Side chain substitutions in a minibinder against arsenate reductase

The starting design was a helical minibinder of 94 residues, and it had no reliably predicted position on its target, an arsenate reductase from Gammaproteobacteria. Structures and outcomes alike were computed, with each verdict resting on a score for the predicted interface and none on an experiment.

The target sequence: MSVEVYGINNCDTVKKARRWLEQQQIEYRFHDFRKDGLEKSQLDEWCEQLGWQNVINRRSTSWRELDDETKQALNEAKAKQLMLNKPTLIKRPILNDGEQILNGFNEKAWEQVLR

The starting binder sequence: SEKLFYMLIEFVYYIIFKVGKYLKNGAKEEEFYDPLSGLRLTKEQAKKLMEKRDNLDEALEFGDTESIVKVLSEGTGKSEEEILRIAERYARNR

Backbone model:
Amino acid sequence: MSVEVYGINNCDTVKKARRWLEQQQIEYRFHDFRKDGLEKSQLDEWCEQLGWQNVINRRSTSWRELDDETKQALNEAKAKQLMLNKPTLIKRPILNDGEQILNGFNEKAWEQVLR
Amino acid sequence: SEKLFYMLIEFVYYIIFKVGKYLKNGAKEEEFYDPLSGLRLTKEQAKKLMEKRDNLDEALEFGDTESIVKVLSEGTGKSEEEILRIAERYARNR
Repeated sequence: MSVEVYGINNCDTVKKARRWLEQQQIEYRFHDFRKDGLEKSQLDEWCEQLGWQNVINRRSTSWRELDDETKQALNEAKAKQLMLNKPTLIKRPILNDGEQILNGFNEKAWEQVLR
Repeated sequence: SEKLFYMLIEFVYYIIFKVGKYLKNGAKEEEFYDPLSGLRLTKEQAKKLMEKRDNLDEALEFGDTESIVKVLSEGTGKSEEEILRIAERYARNR
């Protein structure tokens, strides 16, 4: 079982998730959107499993910076392009245990997936 | 309340834009000051607030009023009570 966690290192929910994993003695790899980048194939997989509307954070300050035309005409292709250009638009953390992908840290949900 | 939550969201958008601009312009004044809200920050506090931007984005998506106020307090060095007063002043004067 390969546990992969994606996010931004400074985020409180990401820190909570990593501390929980370490407390449970679960080995994992952490990937930082900002430092390590984001691959299109990876984003495609997340959007396929979760739905692109659930991956993009439309309350973020990064979202607020977008012009109104971009926000009104949003579709999956445009959302993916925006997230590739501004990974801070992506809700975090993302858990991938090799079988399931979860968005956001929820202790009960992560326990069920990771046993 | 729901009204307070949405007011805080708009305040976050407003203040992040203003503080970001202050820093981008080289922070030439000794302090950031926003007369609309009354928020006053040293250069170091302004930088720390912008370092908390990712945490603010989380609070905006998954949090509540308490989460937003806590992150603003941590970033600005102001008490939570003071943050609420500043945000309310913004709401009155905008």

Each round made one or two substitutions in the template, meaning the best binder so far, and compared the variant with it.

Round 1 changed Arg53 to Ala in the binder's second helix, where no contacts could yet be assigned. The variant was inferior by the score and likewise lacked a dependable pose, so no structure explained the cost of trimming this long, positive side chain.

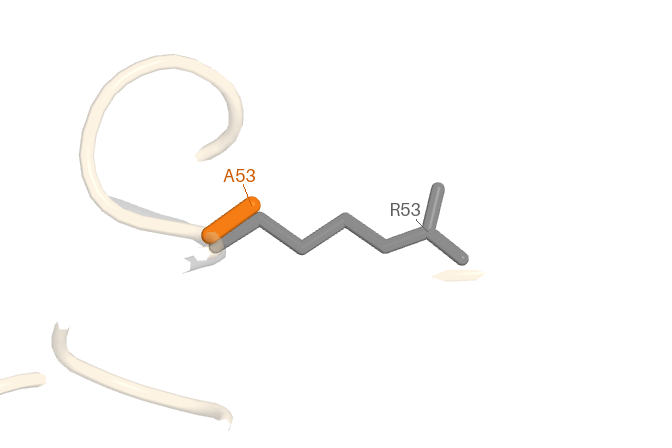
Arg53 to Ala, with the old binder laid onto the new pose, the old side chain gray and the new one orange; target residues, blue in other views, are too distant to appear. In every panel, a dashed line is a polar contact in that particular model; a bond that most other predictions lack is treated as absent in the text.

Round 2 lengthened the neighboring acid by one carbon, Asp54 to Glu, again with the old residue's partners unknown. This too was inferior, and the binder's placement remained uncertain. Since the charge was conserved, reach or shape may have mattered.

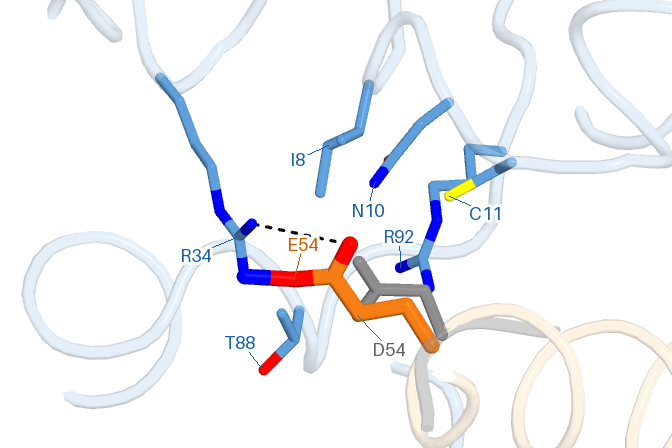
Asp54 to Glu, with target Ile8, Asn10, Cys11, Arg34, Thr88 and Arg92.

In round 3, Glu61 to Asn replaced another second-helix acid of unknown contacts with a shorter, neutral amide. The result was far superior by the score and became the template. The binder now took a definite pose, with Asn61 resting against target Asn57 and Lys91. Charge alone was an unlikely explanation, since a lysine should welcome an acid, so the smaller side chain may simply have fitted better.

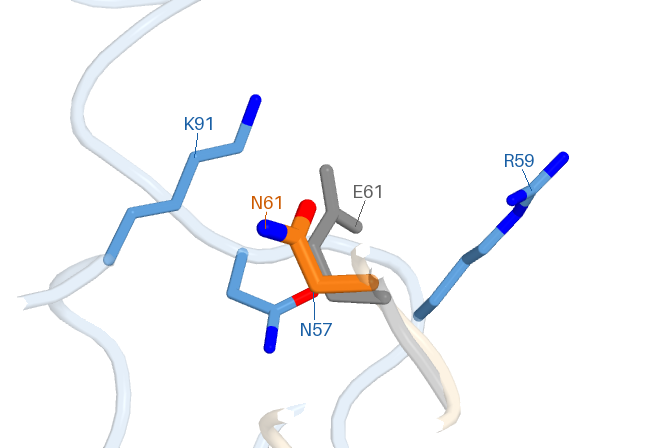
Glu61 to Asn, with target Asn57, Arg59 and Lys91.

Round 4 combined Tyr13 to Val, in the first helix, with Arg53 to Tyr. Tyr13 had lain against target Arg59, Thr61 and Arg64 and hydrogen bonded to the Arg59 backbone. Arg53 had hydrogen bonded to target Thr61 and formed a salt bridge with target Glu65. The pair proved far inferior, and the pose became uncertain. Valine lacks tyrosine's reach and hydroxyl, and tyrosine lacks arginine's charge, so either loss could have been responsible.

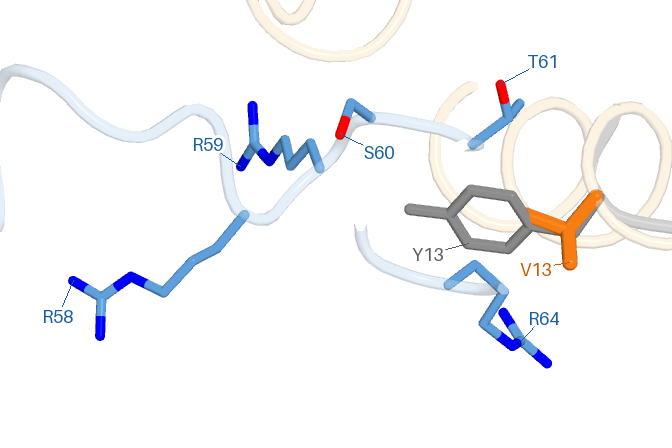
Tyr13 to Val, with the variant laid onto the earlier pose near target Arg59, Thr61 and Arg64.

Round 5 made Ile9 to Met in the first helix and Val71 to Tyr in the third. Neither old residue had touched the target consistently. By the score this variant was far superior, and both substitutions entered the template. Met9 still had no steady partner, but Tyr71 lay against target Asp12 and hydrogen bonded to it. Elsewhere, binder Asn55 gained contact with target Cys11, while binder Glu58 let go of target Cys11 and Thr13. Tyrosine plausibly spanned a gap that valine could not, although its effect was not separated from that of Met9.

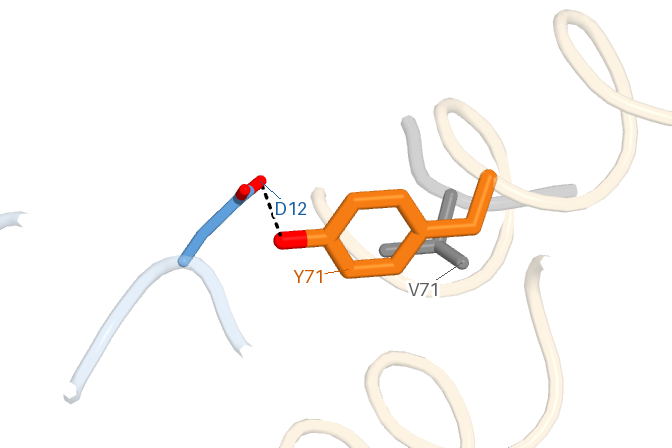
Val71 to Tyr, with target Asp12.

Round 6 tried Arg53 to Glu with Tyr71 to His. The arginine had engaged target Thr61 and Glu65, and the tyrosine target Asp12. The score placed the variant far below the template. Both new residues kept a hydrogen bond, Glu53 to target Thr61 and His71 to target Asp12, but the salt bridge and the ring's packing were gone. Binder Glu58 also returned to target Thr13. Hydrogen bonds alone apparently did not make up for what the pair had lost.

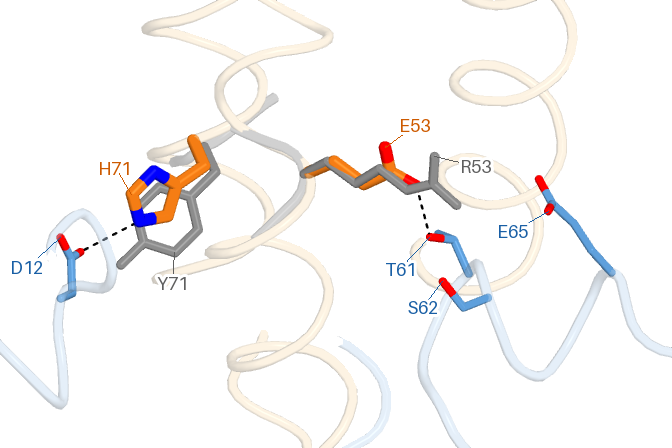
Arg53 to Glu and Tyr71 to His, with target Asp12, Thr61, Ser62 and Glu65.

Round 7 changed Asn61 to Tyr, where the amide had sat against target Asn57 and Lys91. It came out far inferior. Yet Tyr61 kept both contacts and added hydrogen bonds to target Lys91 and, through its own backbone, target Arg59. These contacts did not explain the result. With both glutamate and tyrosine ranking below asparagine, the position seemed to prefer a compact side chain.

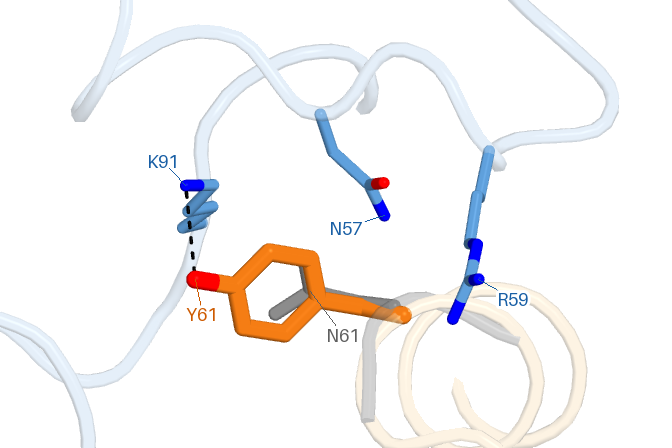
Asn61 to Tyr, with target Asn57, Arg59 and Lys91.

Round 8 paired Ile16 to Lys in the first helix with Asp57 to Gly in the second. Ile16 had leaned on target Thr61. Asp57 had contacted target Ser60 and hydrogen bonded to both the side chain and backbone of Thr61, while its own backbone bonded to target Asn57. The variant was far inferior by the score. The binder adopted a different pose, with Lys16 bonding to the backbone of target Gln49 and Gly57 just grazing target Asn54. Removing two partners of target Thr61 probably undermined the earlier arrangement.

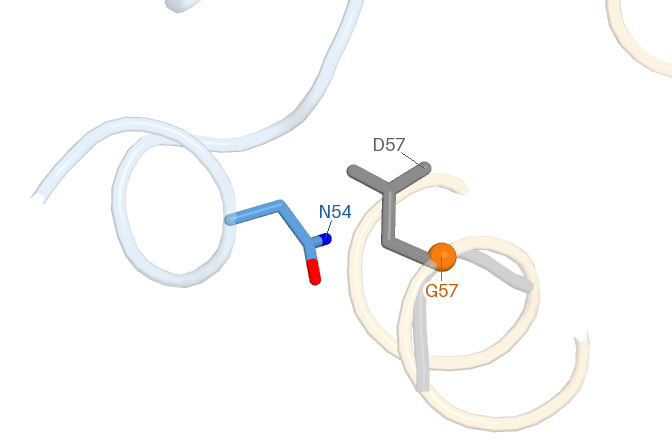
Asp57 to Gly, with the old binder laid onto the new pose near target Asn54.

In round 9 the first helix received Phe5 to Glu and Val12 to His. Phe5 had rested on target Arg59, and Val12 had only brushed target Thr61. A far inferior design resulted, with no trustworthy pose. An aromatic ring can cover an arginine's flat, charged end in a way an acid cannot, which may have mattered, though the bulkier histidine could also have been at fault.

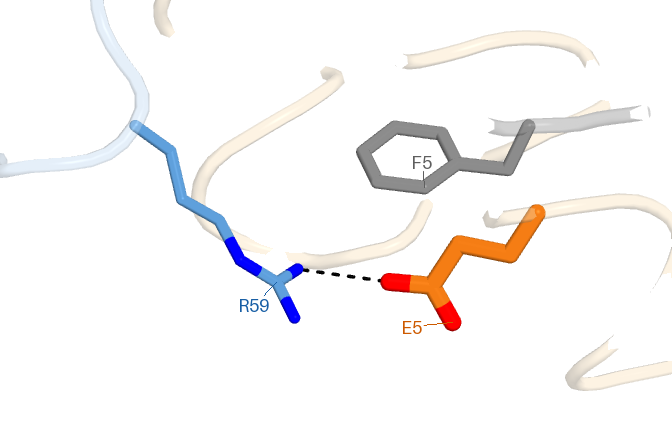
Phe5 to Glu, with target Arg59.

Round 10 made Glu51 to Thr and Asp57 to Tyr, both in the second helix. Glu51 had bonded to target Asn10 through its own backbone, whereas Asp57 had engaged target Asn57, Ser60 and Thr61. The score judged the pair far inferior, and the binder could no longer be placed with confidence. A large ring probably suited the aspartate's close polar site poorly, but a contribution from Thr51 could not be excluded.

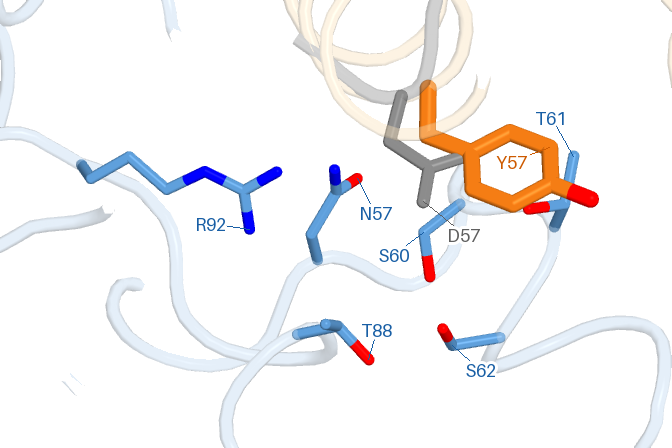
Asp57 to Tyr, with the variant laid onto the earlier pose near target Asn57, Ser60 and Thr61.

Round 11 changed Phe62 to Ala at the end of the second helix and Gly63 to Glu in the following loop. Both had lightly touched target Arg59, and Phe62 also target Thr13. This variant was far inferior to the template. Ala62 had no lasting contact, while Glu63 formed a salt bridge with target Arg59, and binder Lys70 another with target Asp12. However, the backbone of binder Leu60 lost its hydrogen bond to target Arg59. The new charge pairs may have been worth less than that bond, the phenylalanine's bulk or the glycine's flexibility.

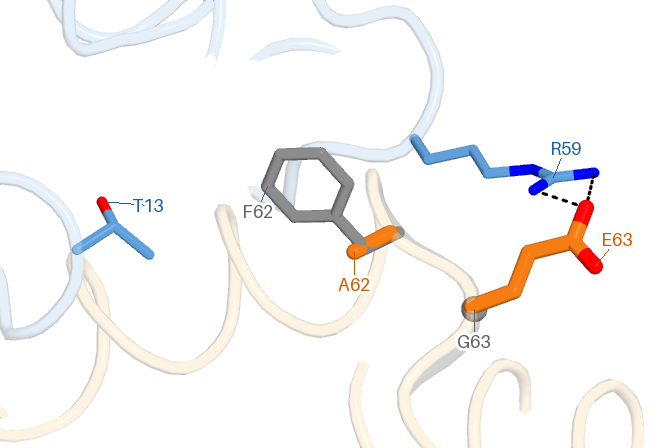
Phe62 to Ala and Gly63 to Glu, with target Thr13 and Arg59.

Round 12 joined Tyr6 to Lys, in the first helix, with Arg53 to Glu. Tyr6 had skimmed target Arg59, and Arg53 had held target Thr61 and Glu65. By the score, the combination was far inferior. Lys6 found no steady partner, and Glu53 kept a hydrogen bond to target Thr61 but sat close to the like charge of Glu65. Turning attraction into repulsion was a likely cause, consistent with round 6, although Glu53 was never tested alone.

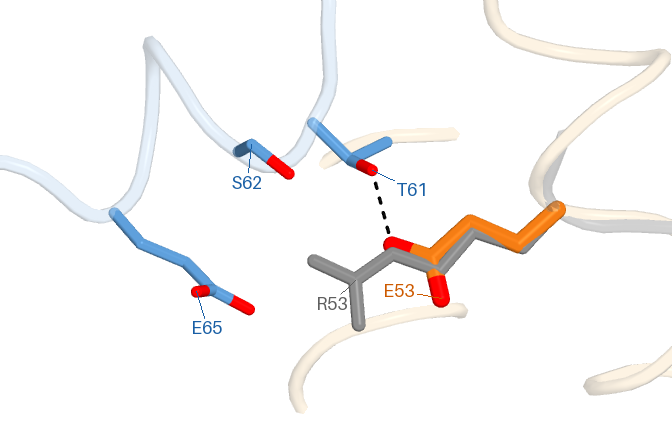
Arg53 to Glu, with target Thr61, Ser62 and Glu65.

Round 13 shortened Glu51 to Asp, at a residue whose backbone had hydrogen bonded to target Asn10. The score was essentially unchanged, and the template kept Glu51. Asp51 made only glancing contact with target Asn10, suggesting that neither that bond nor the acid's length counted for much.

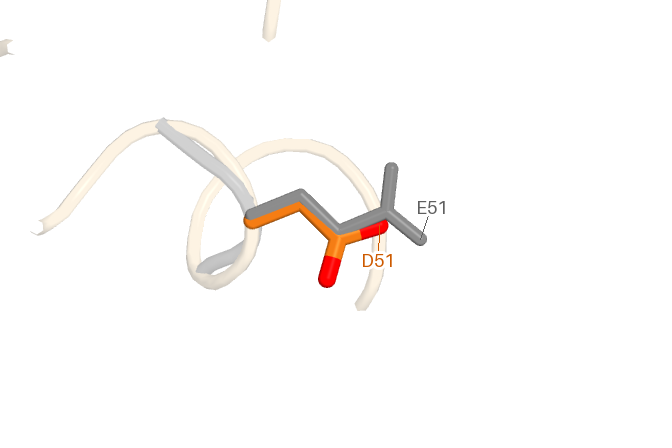
Glu51 to Asp, with no target residue near enough to be drawn.

Round 14 made two conservative substitutions, Ile16 to Leu and Arg53 to Lys. Both old residues had contacted target Thr61, and the arginine had also paired with target Glu65. The variant was far inferior, and its pose was unresolved. Leucine branches differently from isoleucine, and lysine offers fewer hydrogen bonding options than arginine, so exact shape seemed to matter at one or both positions.

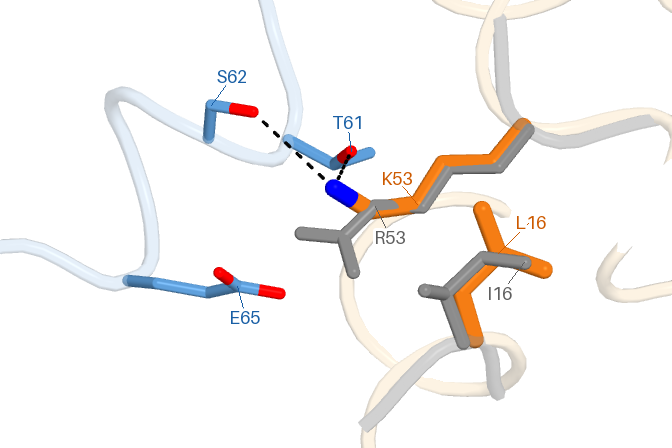
Ile16 to Leu and Arg53 to Lys, with target Thr61, Ser62 and Glu65.

Round 15 tested Asp57 to Glu alone, at the residue that had met target Asn57, Ser60 and Thr61. The outcome was far inferior by the score, with no reliable placement. The extra carbon probably carried the carboxylate past the spot where it could bond to both the backbone and hydroxyl of target Thr61. A need for precise geometry would also fit the glycine and tyrosine variants.

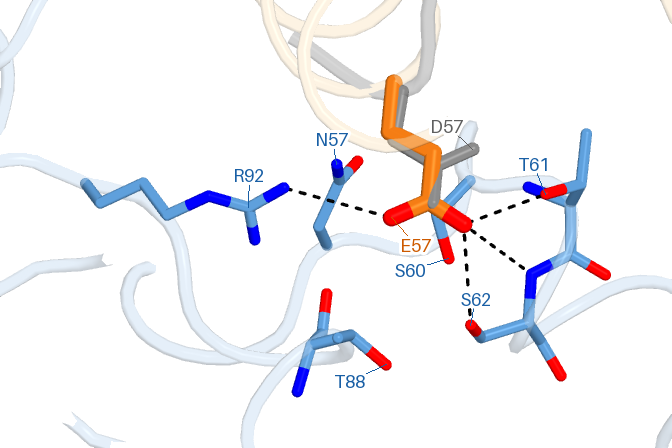
Asp57 to Glu, with target Asn57, Ser60, Thr61, Ser62, Thr88 and Arg92.

In round 16, Phe62 to Met replaced a ring that had only grazed target Thr13 and Arg59. The two designs scored about level, so Phe62 stayed. Met62 settled against target Thr13, and this peripheral position appeared to accept either large nonpolar side chain.

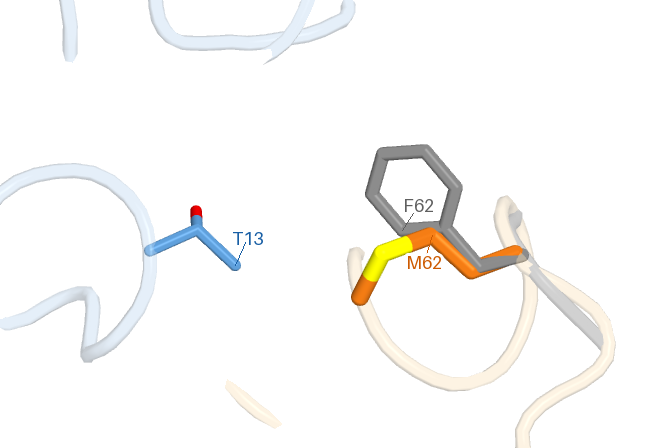
Phe62 to Met, with target Thr13.

Round 17 changed Asn55 to Tyr in the second helix. The amide had hydrogen bonded to the backbone of target Asn10 and Asp12 and lain against Cys11 and Asp12. The substitution left the design far inferior. Tyr55 touched target Asn10 and Cys11 but made neither bond, and binder Glu10 and Leu60 lost polar links to target Arg64 and Arg59, respectively. A small amide probably matched this loop's exposed backbone better than a ring did.

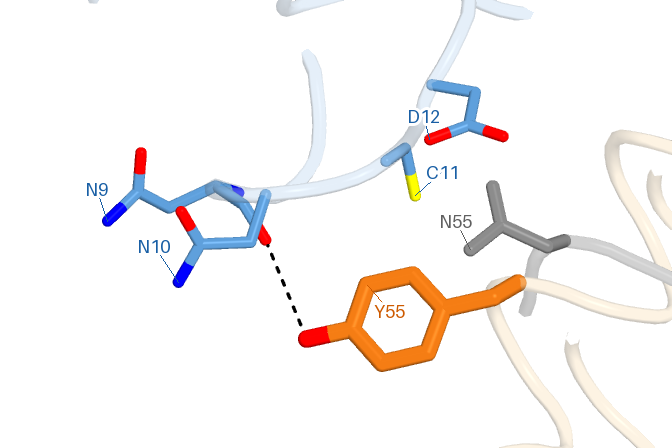
Asn55 to Tyr, with target Asn9, Asn10, Cys11 and Asp12.

Round 18 made Leu60 to Glu in the second helix. The leucine had pressed against target Arg59 and bonded to it through its own backbone. The score ranked this far inferior, and no clear pose remained. An acid beside an arginine might look attractive, but the position seemed to need a nonpolar surface, which can lie along the arginine's long side chain.

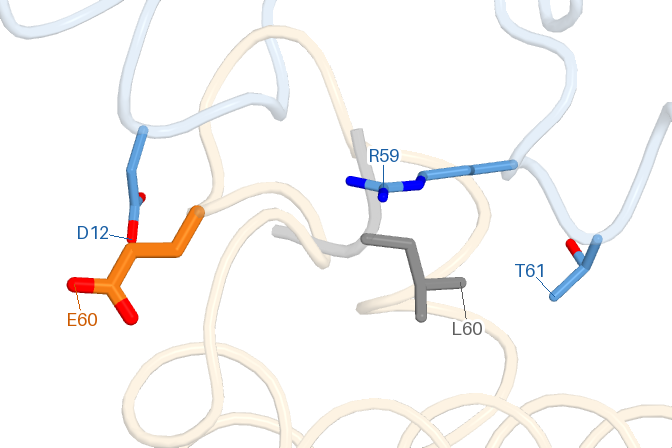
Leu60 to Glu, with the variant laid onto the earlier pose near target Asp12, Arg59 and Thr61.

Round 19 combined Glu58 to Asp with Leu60 to Met in the second helix. Glu58 had formed a salt bridge with target Arg92, and Leu60 had held target Arg59. The variant was superior by the score and became the template. Asp58 kept the salt bridge and added contact with target Thr13, while Met60 kept the leucine's interactions and also reached target Ser60. Binder Met9 now met target Arg59, although Asn55 no longer lay against target Asp12. Each substitution preserved its chemical character and may have refined the fit, but their contributions could not be separated.

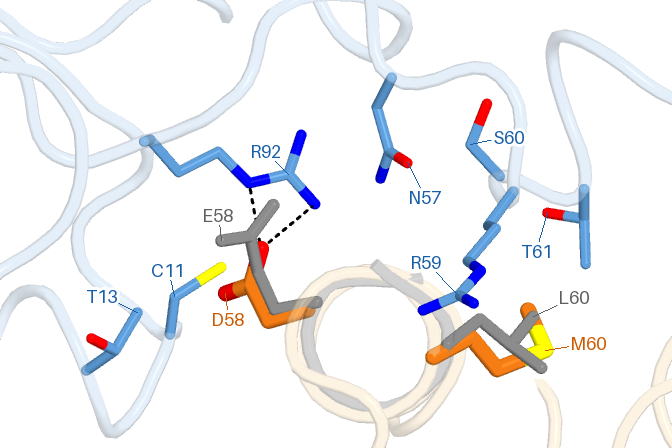
Glu58 to Asp and Leu60 to Met, with target residues including Thr13, Arg59, Ser60 and Arg92.

That variant was the best overall, far superior to the start by the score and with a confidently predicted interface. It carried Ile9 to Met, Glu58 to Asp, Leu60 to Met, Glu61 to Asn and Val71 to Tyr.

The final binder sequence: SEKLFYMLMEFVYYIIFKVGKYLKNGAKEEEFYDPLSGLRLTKEQAKKLMEKRDNLDDAMNFGDTESIVKYLSEGTGKSEEEILRIAERYARNR

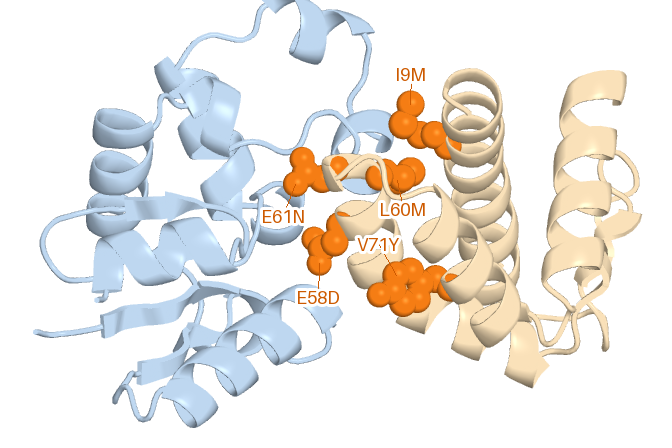
The whole final complex, with the target pale blue, the binder pale orange and the side chains that differ from the start as orange spheres.

The predictions favored a binder whose second helix met this target with short polar side chains: Asn55 at the backbone of target Asn10 and Asp12, Asp57 at target Thr61, and Asn61 against target Asn57 and Lys91. Single substitutions supported each of these choices. Complementary charges surrounded them, with binder Arg53, Asp54 and Asp58 facing target Glu65, Arg34 and Arg92, respectively.

The favored design also enclosed target Arg59 with the aromatic and nonpolar side chains of Phe5, Tyr6, Met9, Tyr13 and Met60. Binder Ile16 covered target Thr61, Glu10 paired with target Arg64, and Tyr71 reached target Asp12. Binder positions 51 and 62 tolerated similar residues. For predicted binding, the changes to avoid were larger side chains at binder positions 54, 55, 57 and 61, loss of the arginine at 53, and new acids around target Arg59, especially in place of nonpolar packing.